# A minibinder on the thioredoxin domain of SUPPRESSOR OF QUENCHING 1

Our surface is a patch of helices and loops, with a pair of cysteines, several aromatic rings and scattered charges. It belongs to the thioredoxin domain of the chloroplast protein SUPPRESSOR OF QUENCHING 1 from Arabidopsis thaliana, and we cover it with a 77-residue minibinder.

Here is the target: ALVGAKSPSFTQNQGEGRVQQFVDYIADLESKQTATTVPEFPSKLDWLNTAPLQFRRDLKGKVVILDFWTYCCINCMHVLPDLEFLEKKYKDMPFTVVGVHSAKFDNEKDLDAIRNAVLRYDISHPVVNDGDMYMWRELGINSWPTFAVVSPNGKVIAQIAGEGHRKDLDDVVAAALT

And here is the starting binder: GELLKKVGFKNWSELKDWYMEPDSKEYEEFWKKNFPKMTKKDQVDFMFAMHDAMDAKDEEEGERIMDEFLKELLKRR

A model of the two together, with the target as the first chain:
């Protein structure tokens, strides 16, 4: 779990300068010795839409949104357009989304079932089957969907739960890419 | 409709509330009791149908979607 993890405030309306506020927040957070480094994906997990990824190798230097989801979760489906928007907006920048499938029911751990959902909802970004809920526990996730935003330096800079956060995610990603 | 009552739900609203609440054991026990021939694909398709029904224009359409889905499952009961 992320003891002492911080996110910038997402409850205030986003006037001029919020991206710069997030830039300053990220810089401050990364200067601290206690900033949370994202845990590495376990080496034996199954992946869809990609070969297996590692933060220390493949995702180094990229801003990453980790989308903690499960296919029984309708709210997780409602946020897919937000992720697609970000993927299109930042397609030429060092940015990626990784879906971290975190099963609610035991039958949701099945790779073929996850693949069906990925196909049904036209998910094109990488998806990892975190069947033992390792990433979920290590990052202190407790609800679906939850987004963890990882900086190019591998630091967790924000965690945002629930629908309705397209602008918040966009601003954090823009800031992290600055 | 009447198909929901055959599996223990008064109406679509009650099924929705149940879908959001069960733990893994309760979910598995429901399906074993009511649909012992349900395949893994049927379980996935049920969740897809629930999502379509929850996003339907109104409650009546949602109930129709689930009645249609359950019609096929109940044939194998």
């Amino acid at each position: 779990a992320l003891v002492g993890a911080k996110s910038p405030s997402f409850t205030q309306n986003q006037g001029e300068g919020r991206v710069q506020q997030f830039v300053d927040y990220i810089a401050d957070l990364e200067s601290k010795q206690t900033a949370t480094t994202v845990p590495e994906f376990p080496s034996k997990l199954d992946w869809l839409n990609t070969a297996p990824l590692q933060f220390r190798r493949d995702l180094k230097g990229k801003v990453v949104i980790l989308d903690f989801w499960t296919y029984c979760c309708i709210n997780c489906m409602h946020v897919l357009p937000d992720l697609e928007f970000l993927e299109k907006k930042y397609k030429d920048m060092p940015f990626t989304v990784v879906g971290v499938h975190s099963a609610k029911f035991d039958n949701e751990k099945d790779l073929d079932a996850i693949r069906n959902a990925v196909l049904r909802y036209d998910i094109s970004h990488p998806v990892v089957n975190d069947g033992d809920m390792y990433m979920w526990r290590e990052l202190g996730i407790n609800s679906w969907p939850t987004f963890a935003v990882v900086s190019p330096n591998g630091k967790v800079i924000a965690q945002i739960a629930g629908e309705g956060h397209r602008k918040d995610l966009d601003d954090v990603v823009a800031a992290a890419l600055t | 409709g009447e198909l929901l009552k055959k599996v223990g739900f008064k109406n679509w609203s009650e099924l929705k509330d149940w879908y959001m609440e069960p733990d893994s054991k309760e979910y598995e026990e429901f399906w074993k009791k009511n649909f012992p021939k349900m395949t893994k694909k049927d379980q996935v398709d049920f969740m897809f149908a629930m999502h379509d029904a929850m996003d339907a224009k109104d409650e009546e359409e949602g109930e129709r979607i689930m009645d249609e889905f359950l019609k096929e499952l109940l044939k194998r009961r």

Every structure and every change in binding comes from a model's prediction of the interface, and nothing is measured.

The binder's fourth helix lies across the patch, running from the target's Asp110 past its Tyr71 and Arg120 to its Ile74 and His78. The second helix reaches the target's Cys72, and the third meets its Phe105. We compare each mutant with the template, meaning the best design so far. Mutations are always in the binder.

## 1. Asp58Thr

With Asp58Thr, the modelled interaction stays about the same, and we keep the starting template. Neither side chain makes a lasting contact with the target from this loop, so the charge here seems to matter little.

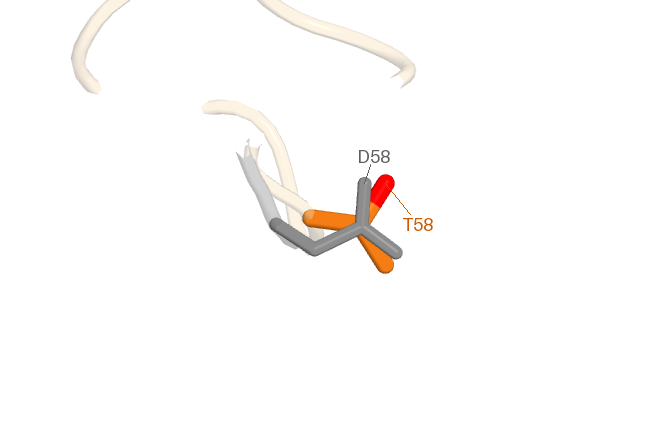
Asp58Thr, with the old side chain in gray and the new in orange; target residues, blue in these close-ups, are too distant to appear here. Only one of the repeated predictions is pictured each time, with dashes for its possible hydrogen bonds; the text goes by what most predictions agree on, which may be fewer bonds.

## 2. Phe48Asp

Phe48Asp makes the modelled interaction weaker and is dropped. From the fourth helix, phenylalanine rests against the target's Ala117, Arg120 and Tyr121. Aspartate keeps Arg120, now with a salt bridge, and hydrogen-bonds to the target's Tyr71, but leaves Ala117 and Tyr121. Contacts shift elsewhere too. The new polar bonds apparently cannot repay the loss of the ring's packing.

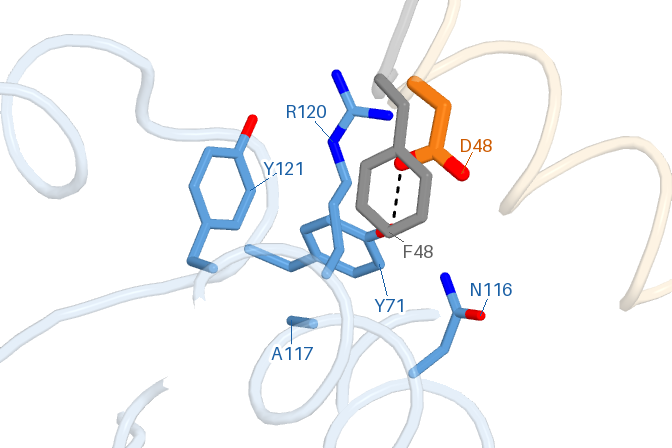
Phe48Asp among the target's Tyr71, Ala117, Arg120 and Tyr121.

## 3. Asp55Asn

After Asp55Asn, the modelled interaction gets much weaker, so the template stands. This fourth-helix aspartate touches the target's Ile74 and His78 and hydrogen-bonds to the histidine. With asparagine, the model cannot place the binder reliably. The two side chains are nearly the same size, which suggests that the histidine prefers a negatively charged partner.

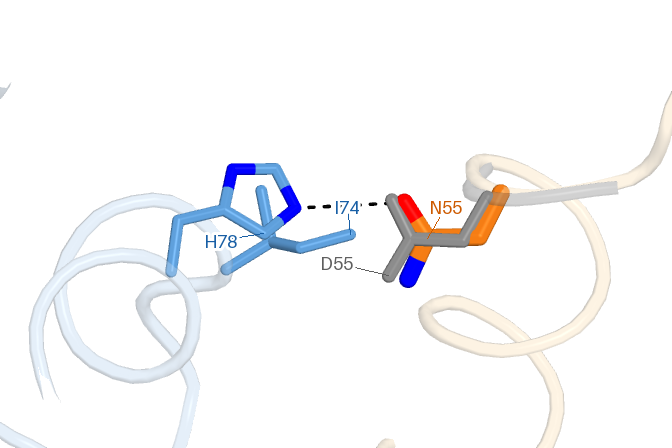
Asp55Asn beside the target's Ile74 and His78.

## 4. Tyr19Phe and Asp55Met

Together, Tyr19Phe and Asp55Met leave the modelled interaction far weaker, and neither is kept. Tyr19, in the second helix, lies against the target's Cys72 and hydrogen-bonds to its backbone. Phenylalanine lacks the hydroxyl for that bond, while methionine lacks the carboxylate that meets the target's His78. The predicted complex is too uncertain to inspect, and we cannot divide the blame.

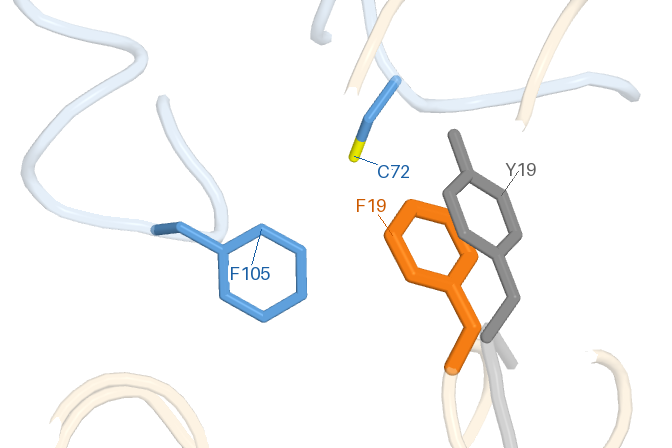
Tyr19Phe with the target's Cys72 and Phe105.

## 5. Lys37Asn

Lys37Asn gives a weaker modelled interaction, so lysine stays. This loop position has no stable contact with the target before or after, and the contacts do not explain the loss.

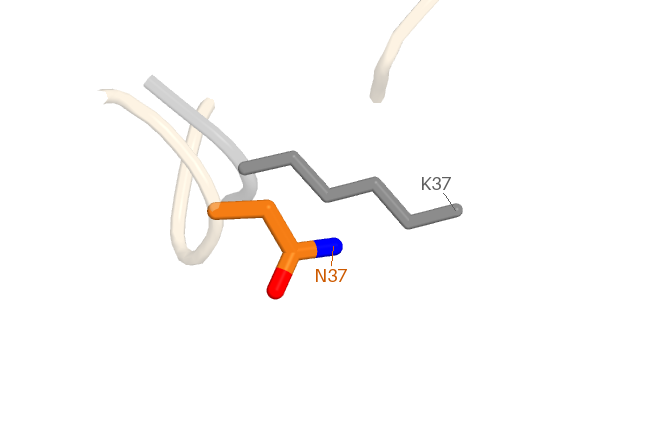
Lys37Asn, with no target residue near enough to draw.

## 6. Tyr27Met and Lys40Pro

When Tyr27Met comes with Lys40Pro, the modelled interaction hardly changes, and the template remains. In the third helix, methionine leans on the target's Phe105 as tyrosine does. In the fourth, proline gives up lysine's salt bridge to the target's Asp110. The binder's Tyr19 also stops packing against Cys72 across the interface. The salt bridge looks dispensable, although one mutation could be offsetting the other.

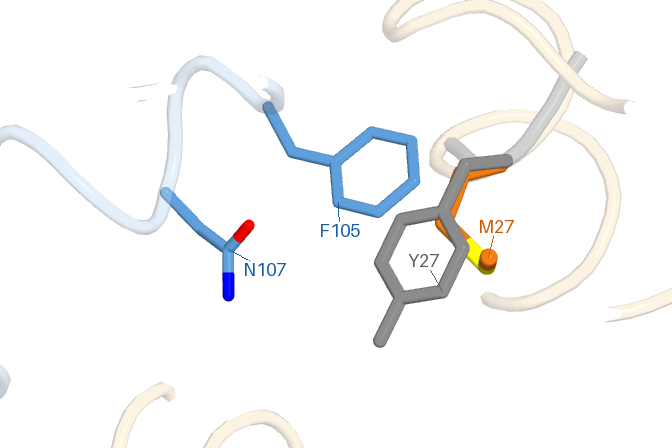
Tyr27Met near the target's Phe105 and Asn107.

## 7. Asp55Leu

Asp55Leu weakens the modelled interaction sharply and is discarded. Leucine might suit the target's nonpolar Ile74, but it cannot replace aspartate's hydrogen bond to the target's His78, and no dependable binding arrangement emerges. Since both an amide and a hydrocarbon fare badly here, the carboxylate itself is probably what counts.

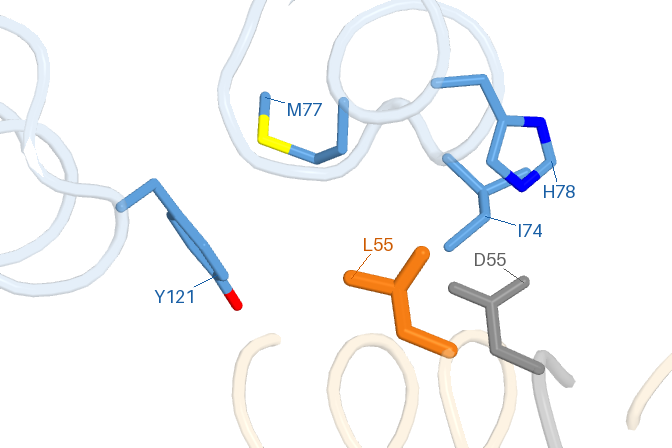
Asp55Leu facing the target's Ile74, Met77, His78 and Tyr121.

## 8. Asp23Gln and Phe48Tyr

With Asp23Gln and Phe48Tyr, the modelled interaction becomes much weaker, and we keep neither. Asp23, in a loop, only grazes the target's Phe105, whereas Phe48 is seated against a target helix. The mutant's placement is uncertain. We might suspect that tyrosine's hydroxyl has no room, but this pair does not isolate it.

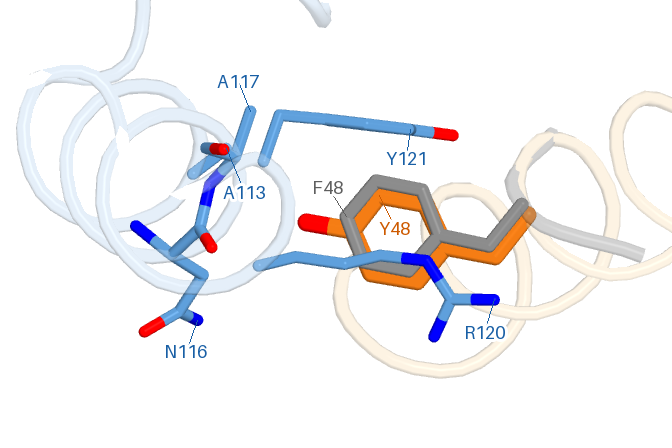
Phe48Tyr with the target's Ala113, Asn116, Ala117, Arg120 and Tyr121.

## 9. Tyr19Leu

Under Tyr19Leu the modelled interaction gets weaker, so tyrosine remains. Leucine loses both the packing and the hydrogen bond at the target's Cys72. A backbone hydrogen bond to the target's Lys104 appears, while the binder's Asp55 stops packing against the target's His78. Tyrosine's reach and polar tip seem better suited to the cysteine loop.

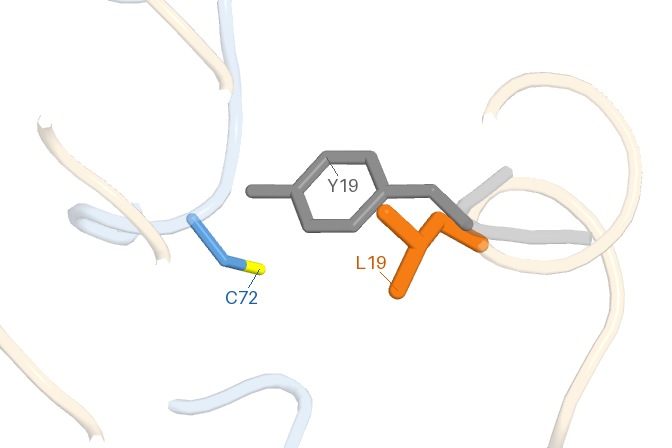
Tyr19Leu next to the target's Cys72.

## 10. Phe48Trp

Phe48Trp produces a far weaker modelled interaction and is set aside. Phenylalanine fits against the target's Ala117, Arg120 and Tyr121, but with tryptophan the model finds no convincing complex. Limited space would fit all three replacements: the smaller aspartate loses packing yet still docks, while both mutants with larger rings lose their defined placement.

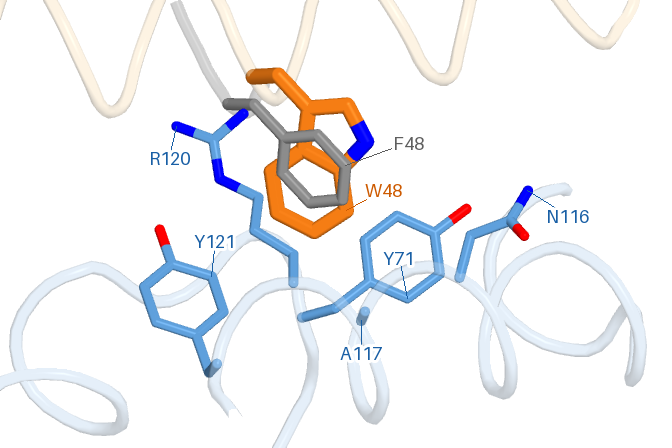
Phe48Trp amid the target's Tyr71, Asn116, Ala117, Arg120 and Tyr121.

## 11. Met38Ala and Met47Ala

With Met38Ala and Met47Ala, the modelled interaction gets stronger, and this mutant becomes the template. Position 38, in a loop, has no persistent target contact either way. Met47, in the fourth helix, touches the target's Tyr71, Cys72, Phe105 and Glu108, and alanine retains only Tyr71. Meanwhile, the binder's Gln43 now packs against the target's Asn107.

Perhaps removing a long, flexible side chain lets the helix settle more comfortably. Neither mutation is tested alone, however, so the credit belongs to the pair.

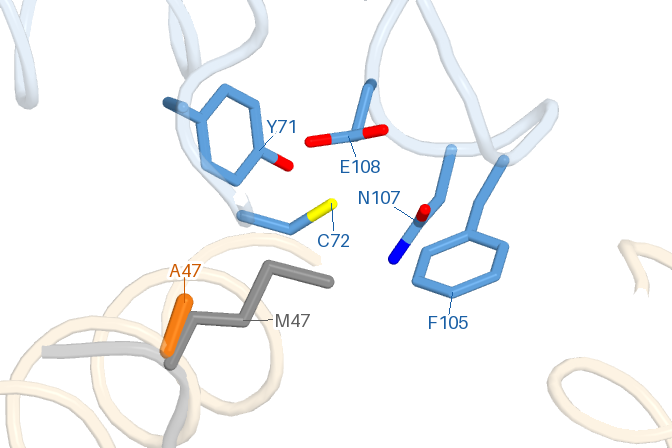
Met47Ala with the target's Tyr71, Cys72, Phe105, Asn107 and Glu108.

## 12. Asp23Trp

Asp23Trp leaves the modelled interaction about level with the new template and is not adopted. Like aspartate, tryptophan merely brushes the target's Phe105, so the large ring seems to find little to hold from this loop. The binder's His51 loses its hydrogen bond to the target's Cys72 backbone, at no evident net cost.

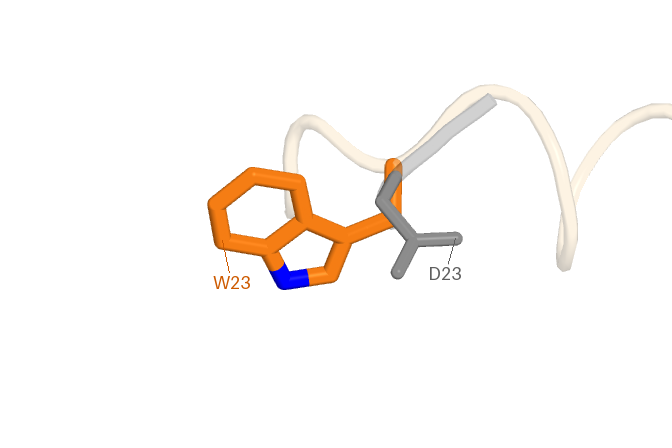
Asp23Trp, with no target residue within drawing distance.

## 13. Tyr19Leu

On the current template, Tyr19Leu again makes the modelled interaction weaker, and we retain tyrosine. Leucine gives up the target's Cys72 and only skims its Lys104 and Phe105. The binder's Met50 now contacts that cysteine, and its His51 bonds to the target's Tyr71 backbone, apparently without making up the difference. A loss on both templates supports a specific role for tyrosine.

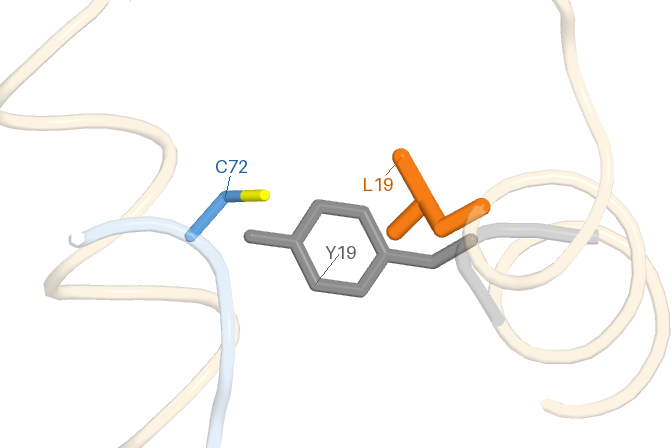
Tyr19Leu and the target's Cys72.

## 14. Asp52Pro

Following Asp52Pro, the modelled interaction is much weaker, so aspartate stays. Its salt bridge to the target's Arg120 disappears, and proline offers no steady contact in return. Next door, the binder's His51 leaves the target's Cys72 and gains contacts with its Tyr71 and Tyr121. Proline cannot donate a helical backbone hydrogen bond, so distortion of the fourth helix may compound the lost charge pair.

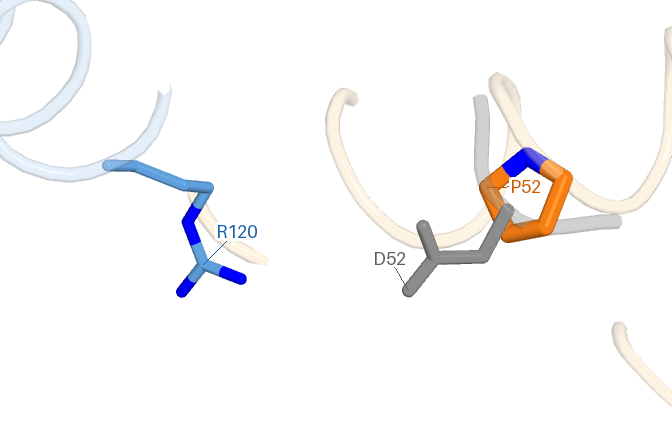
Asp52Pro opposite the target's Arg120.

## 15. Tyr27Trp and Met54Gln

Combining Tyr27Trp with Met54Gln weakens the modelled interaction, and the template holds. Tryptophan keeps the target's Phe105 and adds packing and a hydrogen bond at its Asn107, although the binder's Ser24 slips off Phe105. Glutamine, in the fourth helix, still touches the target's Ile74, but is a more polar partner for it than methionine. Either mutation could be responsible.

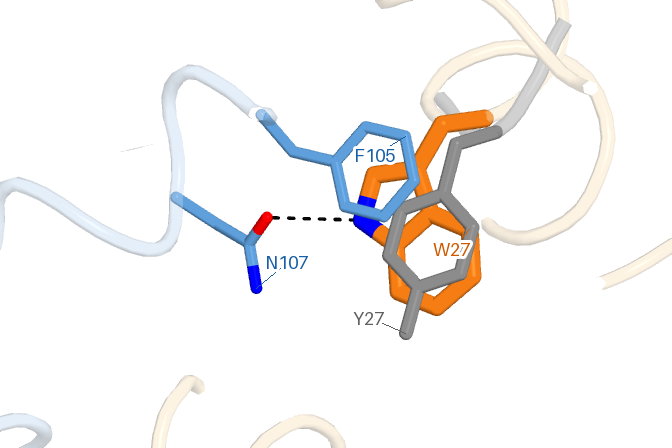
Tyr27Trp alongside the target's Phe105 and Asn107.

## 16. Pro22Ala

Pro22Ala makes the modelled interaction stronger, and we carry it forward. Proline in this loop presses against the target's Phe105, while alanine only lightly touches that ring and the neighbouring Lys104. These lighter contacts do not explain the gain, but a loop freed from proline's rigid ring may adjust better to the target.

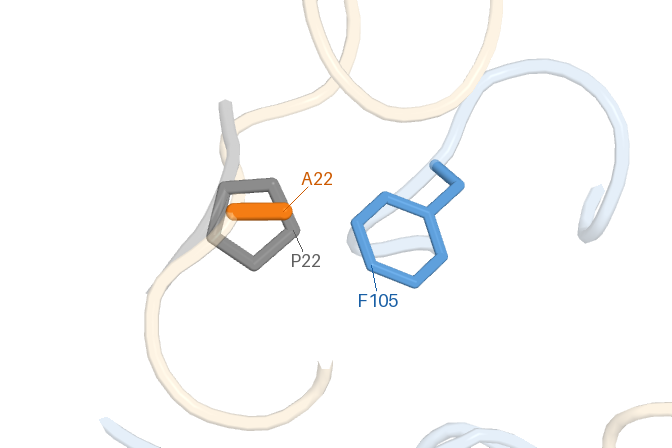
Pro22Ala near the target's Phe105.

## The resulting design

The best design overall is this one: GELLKKVGFKNWSELKDWYMEADSKEYEEFWKKNFPKATKKDQVDFAFAMHDAMDAKDEEEGERIMDEFLKELLKRR

It carries Met38Ala, Met47Ala and Pro22Ala. Its modelled interaction is much stronger than the starting binder's, and its interface is confidently predicted, including a backbone hydrogen bond from the binder's Met20 to the target's Lys104.

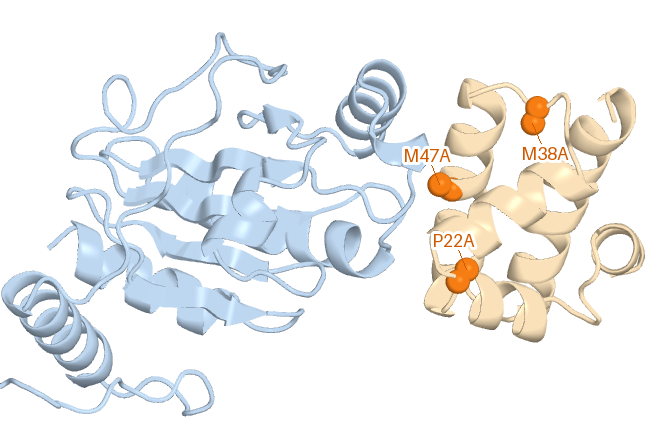
The whole final complex, with the target in pale blue, the binder in pale orange and the side chains that differ from the start as orange spheres.

## What this target wants from a binder

The predictions favor an interface carried by the binder's fourth helix. It offers phenylalanine at 48 to the target's Ala117, Arg120 and Tyr121, aspartate at 52 to Arg120, and aspartate at 55 to His78. From the second helix, tyrosine at 19 supplies a ring and a hydroxyl for the target's Cys72. The binder's Gln43, Val44 and His51 also sit in the interface, though alternatives there are untested.

Around those anchors, the predictions favor alanine at binder position 22, and alanines at 38 and 47 taken together. They disfavor a larger ring or an aspartate at 48, a neutral side chain at 55, leucine at 19, proline at 52, tryptophan at 27 paired with glutamine at 54, and, for unclear reasons, asparagine at 37. On this surface, the predicted gains come from keeping the anchors and making selected side chains smaller.